# Side-chain requirements at an antibody interface with phosphoribosylglycinamide formyltransferase

The target is a bacterial phosphoribosylglycinamide formyltransferase, possibly a single domain of it.

Target sequence: MILSMRIITELKEILYAKGLTLKFVAQELEKRLNKPYTLANLSNKLRNETITYREMKLIAEIIGSNLELK

Starting antibody Fv, with heavy and light chains each numbered sequentially: VH: EVQLVQSGAEVKKPGASVKVSCKASGYTLTSYFMHWVRQAPGQGLEWIGYISLRYSAITYRRKFQGRVTMTADTSTSTVYMELSSLRSEDTAVYYCARPLSRILFYFLGYWGQGTLVTVSS VL: DVQVTQSPSSLSASVGDRVTITCRSSQSLEDFDGINLLSWYLHKPGKAPQLLIYEASTLESGVPDRFSGSGSGTDFTLTISSLQPEDFATYYCQQSYDPTQTFGQGTKVEIK

Every effect described here rests on a computed assessment of a predicted interface, so neither structures nor outcomes are measured.

## The helical face around target K12, E13 and Y16

The first mutant carries heavy F105→L in CDR-H3, where the phenylalanine lies against target K12, E13 and Y16. Once this edit is introduced, the antibody becomes a weaker predicted binder than the reference, meaning the best design so far, here the starting one. The mutant cannot be placed reliably on the target, so it is only an inference that leucine covers this surface less well than a broad ring.

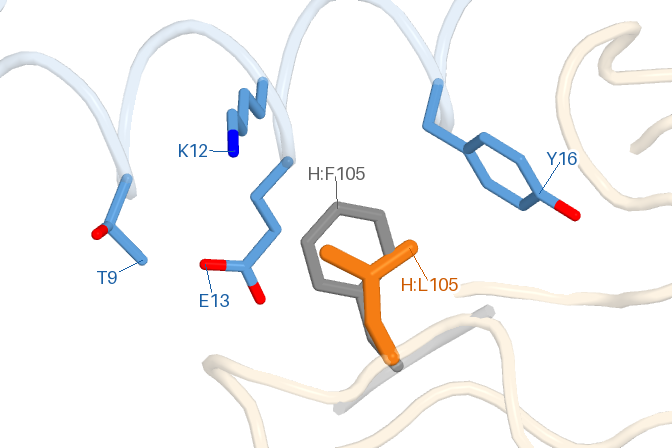
Heavy F105→L is shown beside target T9, K12, E13 and Y16, with the old side chain gray, the new one orange and target residues blue. Only one of the repeated predictions is pictured each time, with dashes for its possible hydrogen bonds; a bond that most other predictions lack is treated as absent in the text.

Light I35→A shortens a CDR-L1 residue that only grazes target K12. The mutant's predicted affinity stays about level with the reference. Alanine makes no lasting contact, which suggests that the isoleucine contributes little, and the edit is not kept.

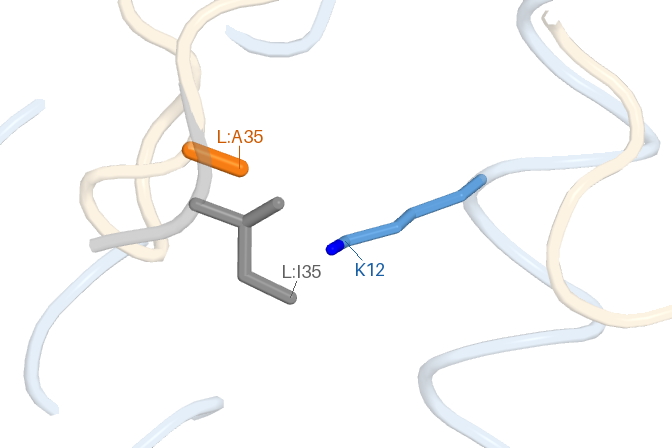
Light I35→A is shown with target K12.

Light D31→E lengthens a CDR-L1 side chain salt-bridged to target K12, while light Q101→L replaces a CDR-L3 residue that touches and hydrogen-bonds to target Y16. This mutant is predicted to bind less strongly than the reference. Glutamate keeps the bridge and rests against the lysine, and leucine still meets the tyrosine but cannot hydrogen-bond to it. That lost bond is a plausible cost, although the longer acid may also matter.

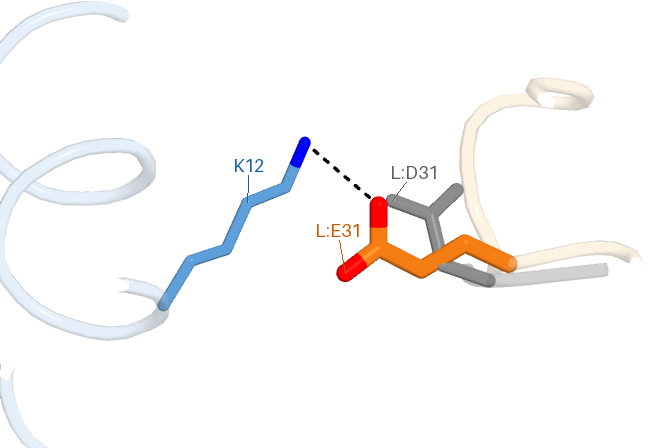
Light D31→E is shown with target K12.

Heavy Y55→D is paired with light D33→P. The CDR-H2 tyrosine hydrogen-bonds to target E13 and covers E13, I14 and A17, while the CDR-L1 aspartate forms a salt bridge with target K12. Predicted binding after these edits is reduced, and no dependable bound arrangement emerges. An acid near target E13 may be repelled, and proline removes a charge while constraining the loop, so either edit could be responsible.

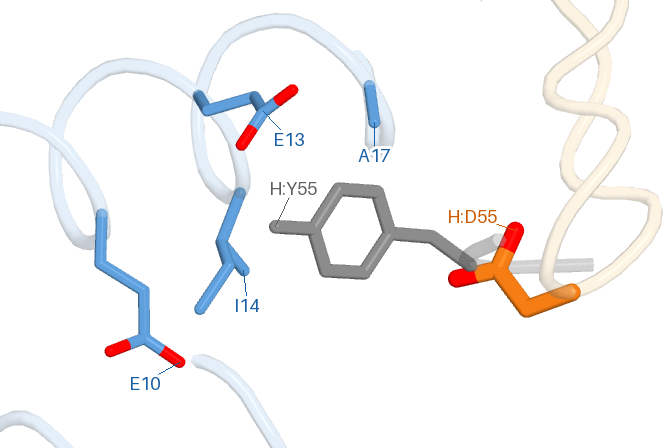
Heavy Y55→D is shown with target E10, E13, I14 and A17, with the mutant laid onto the reference pose.

Heavy F105→R and light F32→H replace two phenylalanines. The first lies on target K12, E13 and Y16; the second, in CDR-L1, contacts target I8, K12, L22, S43 and L46 and makes a backbone hydrogen bond to R47. The binder bearing both edits falls far short of the reference in predicted binding. Its position on the target is uncertain, and although both sites become more polar, neither can be singled out.

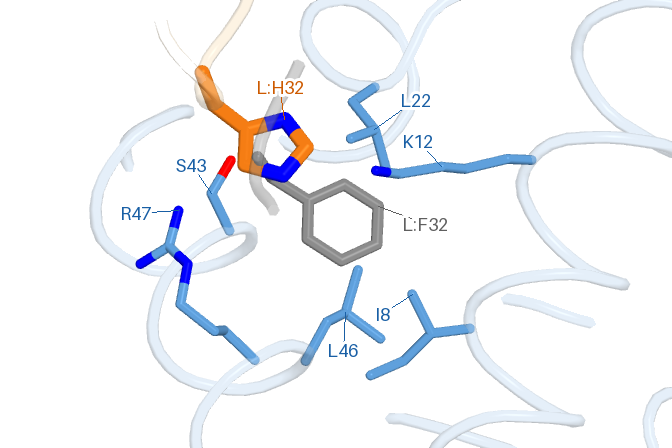
Light F32→H is shown among target I8, K12, L22, S43, L46 and R47.

## The heavy chain over target E13 and A17

Heavy F33→I alters a CDR-H1 ring resting on target E13, Y16 and A17, and light D33→Q neutralizes a salt-bridge partner of target K12. Following these edits, the target is expected to be bound better than by the reference, and this mutant becomes the new reference.

Isoleucine retains target Y16 and A17, and glutamine hydrogen-bonds to target K12. Heavy Y106 now reaches target K12 and light P99 reaches target T21, while heavy A57 leaves target A17 and light Q101 leaves target Y16. The smaller hydrophobic residue may let the loops settle differently, but the gain belongs to the pair.

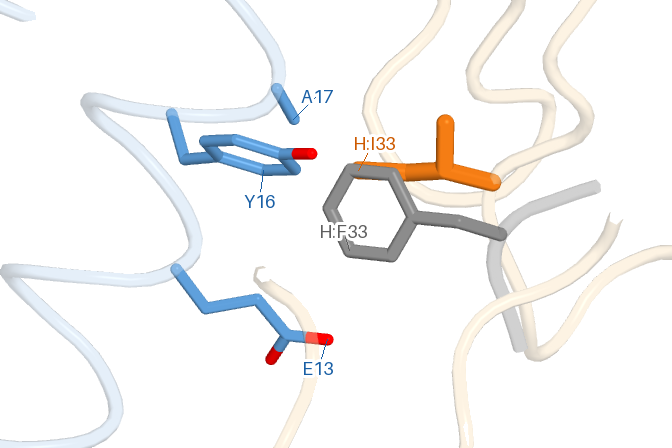
Heavy F33→I is shown with target E13, Y16 and A17.

Heavy Y55→A removes the ring over target E13, I14 and A17, along with its hydrogen bond to E13. With this edit, the antibody becomes a weaker predicted binder. Alanine touches target K18 instead. Heavy R54 gains salt bridges to target E10 and E13, light Q101 regains its bond to target Y16, and light P99 loses target T21. The new polar contacts apparently cannot replace a tyrosine that supplies both surface and a hydrogen bond.

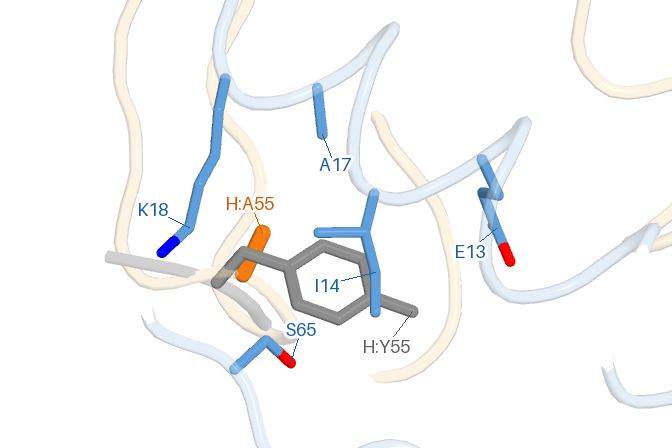
Heavy Y55→A is shown with target E13, I14, A17, K18 and S65.

Heavy I33→R places a long, charged side chain where isoleucine meets target Y16 and A17. The mutant's computed affinity sinks far below the reference. No trustworthy complex is obtained, but a likely explanation is that this largely nonpolar patch accommodates phenylalanine or isoleucine more readily than a buried charge.

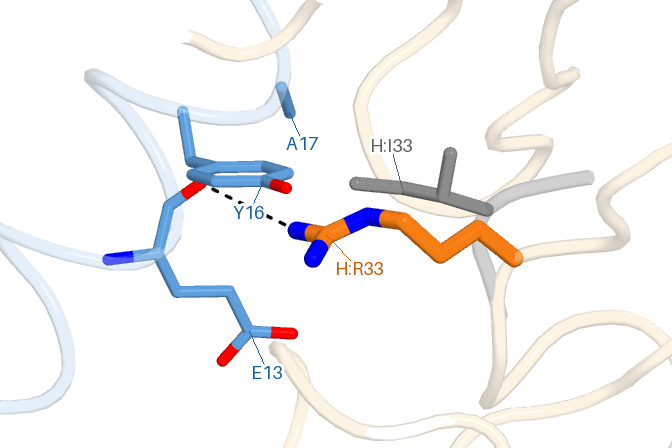
Heavy I33→R is shown with target E13, Y16 and A17.

## The light-chain loops near target K12, Y16 and R47

Light F32→D and light Q33→D put adjacent acids into CDR-L1. The phenylalanine spans target I8, K12, L22, S43 and L46, and the glutamine hydrogen-bonds to target K12. The mutant is modelled as binding about as strongly as the reference, which is retained. Both aspartates form salt bridges with target K12 and R47, and light D32 hydrogen-bonds to target S43. These polar gains may roughly offset the lost nonpolar contact.

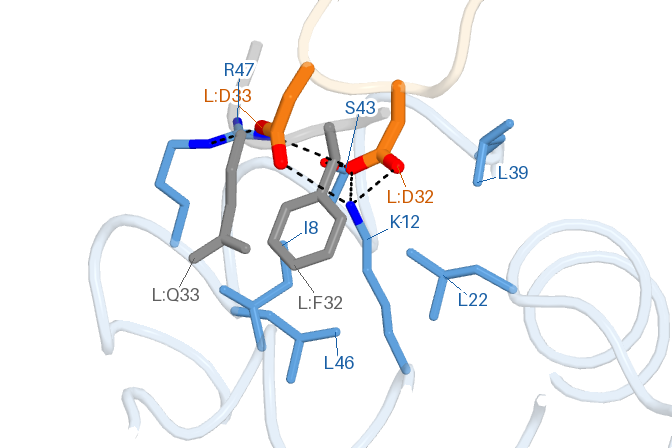
Light F32→D and Q33→D are shown among target I8, K12, L22, L39, S43, L46 and R47.

Light S96→R enlarges a CDR-L3 residue in marginal contact with target Y16. Binding after this edit is predicted to be reduced. The arginine and light Q101 both hydrogen-bond to that tyrosine, while heavy H35 loses its own bond to it. Accommodating a bulky cation here may cost more than the new bonds return.

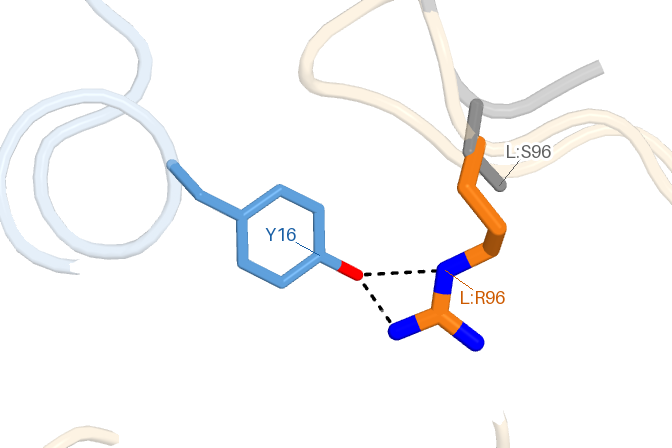
Light S96→R is shown with target Y16.

Light F32→D, again removing the ring from the patch around target I8, K12 and L22, is now combined with light D98→S, at a CDR-L3 position with no persistent target contact. The binder bearing them performs like the reference in the prediction, and neither edit is adopted from this mutant. Light D32 pairs with target K12 and hydrogen-bonds to S43, while the serine stays out of contact. Polar bonds again seem able to stand in for the ring, although the serine's effect is not isolated.

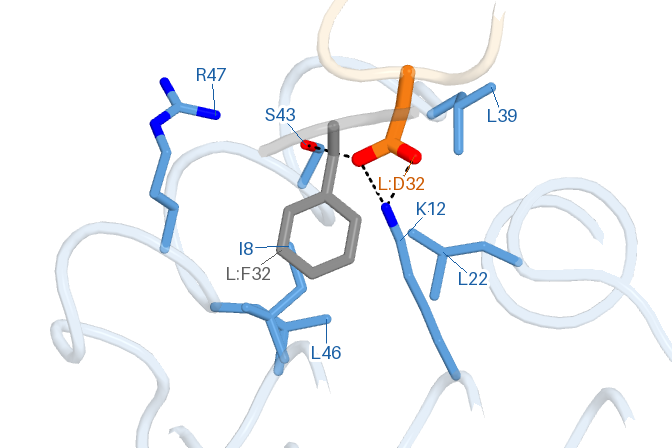
Light F32→D is shown among target I8, K12, L22, L39, S43, L46 and R47.

## CDR-H3 and CDR-L1 around target K12

Heavy F105→L removes the ring from target K12, E13 and Y16, and light Q33→D replaces the amide bonded to target K12. Following these edits, the target is expected to be bound far worse than by the reference. The aspartate forms a salt bridge with target K12, but leucine reaches only target E13 and Y16, and heavy Y106 also loses the lysine. Since the leucine edit is unfavorable alone in the starting design, poorer packing there probably contributes.

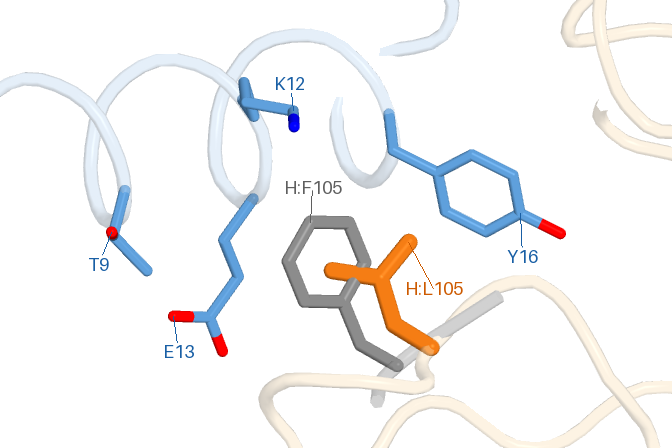
Heavy F105→L is shown with target T9, K12, E13 and Y16.

Heavy Y106→W enlarges a CDR-H3 ring lying on target K12 and Y16, while light D31→G removes an acid paired with target K12. Once both are introduced, the antibody becomes a much weaker predicted binder. Its placement is unresolved, leaving the missing salt bridge, a more flexible loop and the bulkier ring all as possible causes.

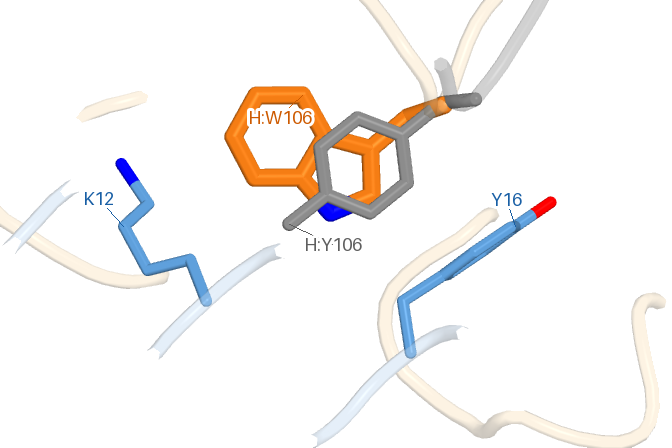
Heavy Y106→W is shown with target K12 and Y16.

Heavy Y106→W, at the same contact with target K12 and Y16, is next paired with light F32→E, which replaces the ring on target I8, K12, L22, S43 and L46. Predicted affinity drops below the reference. Tryptophan keeps both partners. Glutamate bridges to target K12 and retains L22, S43 and the backbone bond to R47, but loses I8 and L46. Aspartate gives up those contacts too without a net penalty, so the contacts do not readily explain this decline.

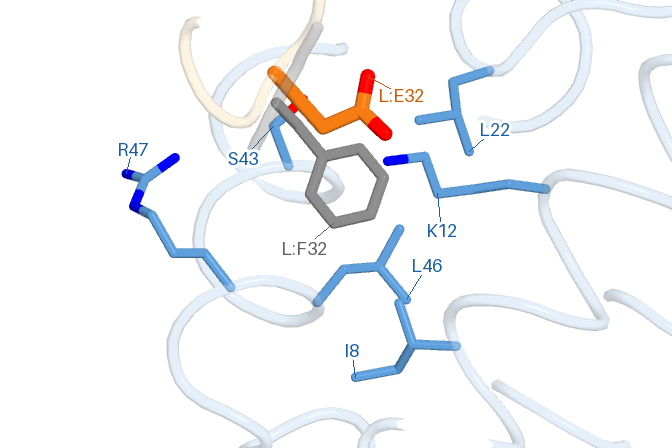
Light F32→E is shown among target I8, K12, L22, S43, L46 and R47.

## The flanks of the helical face

Heavy Y50→S trims a CDR-H2 ring that lies on target Y16 and A17 and hydrogen-bonds to the Y16 backbone. It comes with heavy I103→D, at a CDR-H3 position lacking stable contact. The mutant is predicted to bind more strongly than the reference, and both edits are carried forward.

Serine makes no steady contact, and aspartate only brushes target R6 and T9. However, heavy A57 returns to target A17, heavy T59 hydrogen-bonds to that residue's backbone, and heavy H35 trades its hydrogen bond with target Y16 for packing. Removing the ring may let CDR-H2 approach more closely, and the acid may be attracted to target R6, but these contributions cannot be separated.

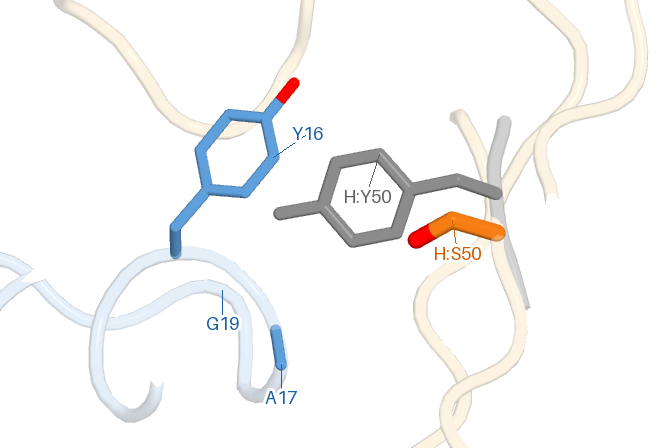
Heavy Y50→S is shown with target Y16, A17 and G19.

Heavy R102→S removes the CDR-H3 arginine salt-bridged to target E13, and light S96→D changes a residue at the edge of target Y16. Computed binding after these edits is reduced. The new serine scarcely reaches target E13, and the aspartate remains marginal to target Y16. The lost bridge is the simplest explanation, though the added acid may share the cost.

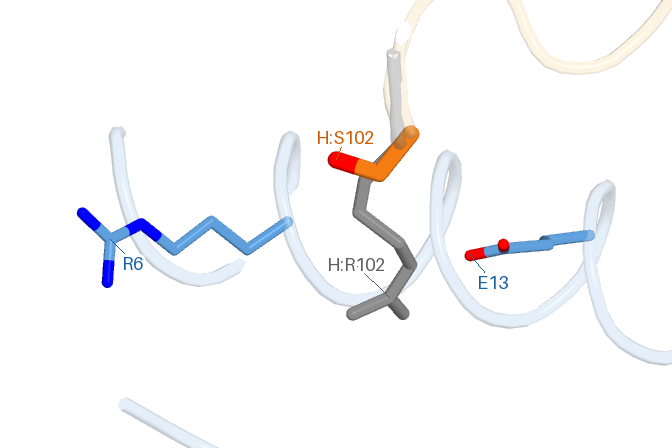
Heavy R102→S is shown with target R6 and E13.

Light F32→D is now made alone, replacing the residue that covers target I8, K12, L22, S43 and L46 and makes a backbone bond to R47. The binder bearing it outperforms the reference in predicted binding, and the edit is kept. Aspartate forms a salt bridge with target K12, hydrogen-bonds to S43 and touches L39. Heavy R54 gains a bridge to target E10 and heavy R102 settles against target M5 and E13, while heavy I33 and H35 lose target Y16 and heavy Y106 loses target K12.

A short acid plausibly suits this basic neighborhood. The earlier mutants containing it only match their reference, so its benefit may depend on the new heavy-chain background or may be masked there by the accompanying edits.

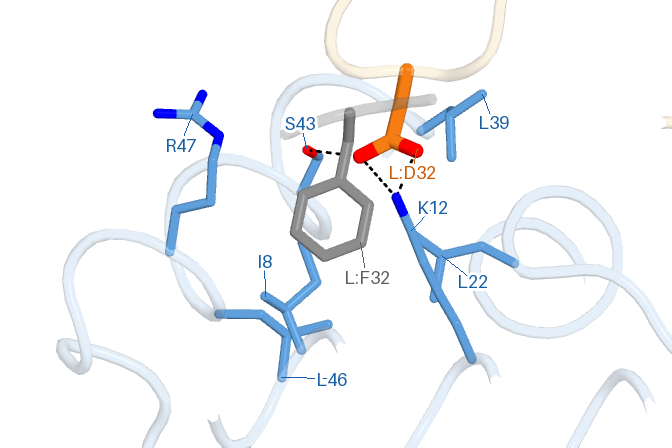
Light F32→D is shown among target I8, K12, L22, L39, S43, L46 and R47.

## The interface as a whole

The best design carries heavy F33→I, Y50→S and I103→D with light F32→D and D33→Q. It is predicted to bind far better than the starting design, and its interface is modelled with confidence.

Final sequence: VH: EVQLVQSGAEVKKPGASVKVSCKASGYTLTSYIMHWVRQAPGQGLEWIGSISLRYSAITYRRKFQGRVTMTADTSTSTVYMELSSLRSEDTAVYYCARPLSRDLFYFLGYWGQGTLVTVSS VL: DVQVTQSPSSLSASVGDRVTITCRSSQSLEDDQGINLLSWYLHKPGKAPQLLIYEASTLESGVPDRFSGSGSGTDFTLTISSLQPEDFATYYCQQSYDPTQTFGQGTKVEIK

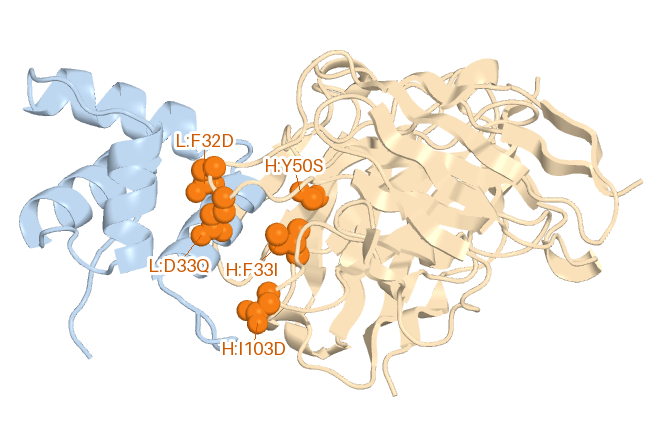
The whole final complex is shown with the target pale blue, the binder pale orange and side chains that differ from the start as orange spheres.

The predictions favor aromatic cover for the helical face from target K12 to A17. The clearest cases are phenylalanine at heavy 105 and tyrosine at heavy 55, while support for tyrosine at heavy 106 comes only from paired edits. Heavy 33 is best served by a nonpolar residue against target A17. A small residue at heavy 50 is favored together with aspartate at heavy 103.

Around this center, the predictions favor complementary charges: aspartates at light 31 and 32 for target K12, and arginines at heavy 102 and 54 for target E13 and E10, although heavy 54 is never varied. Light 33 can be a neutral glutamine, which ends up against target R47, and light Q101 offers a hydrogen bond to target Y16. The changes they disfavor are replacing the rings at heavy 55 and 105 with smaller side chains, placing arginine beside target Y16 at heavy 33 or light 96, and, on the evidence of paired edits, removing the charges at light 31 and heavy 102.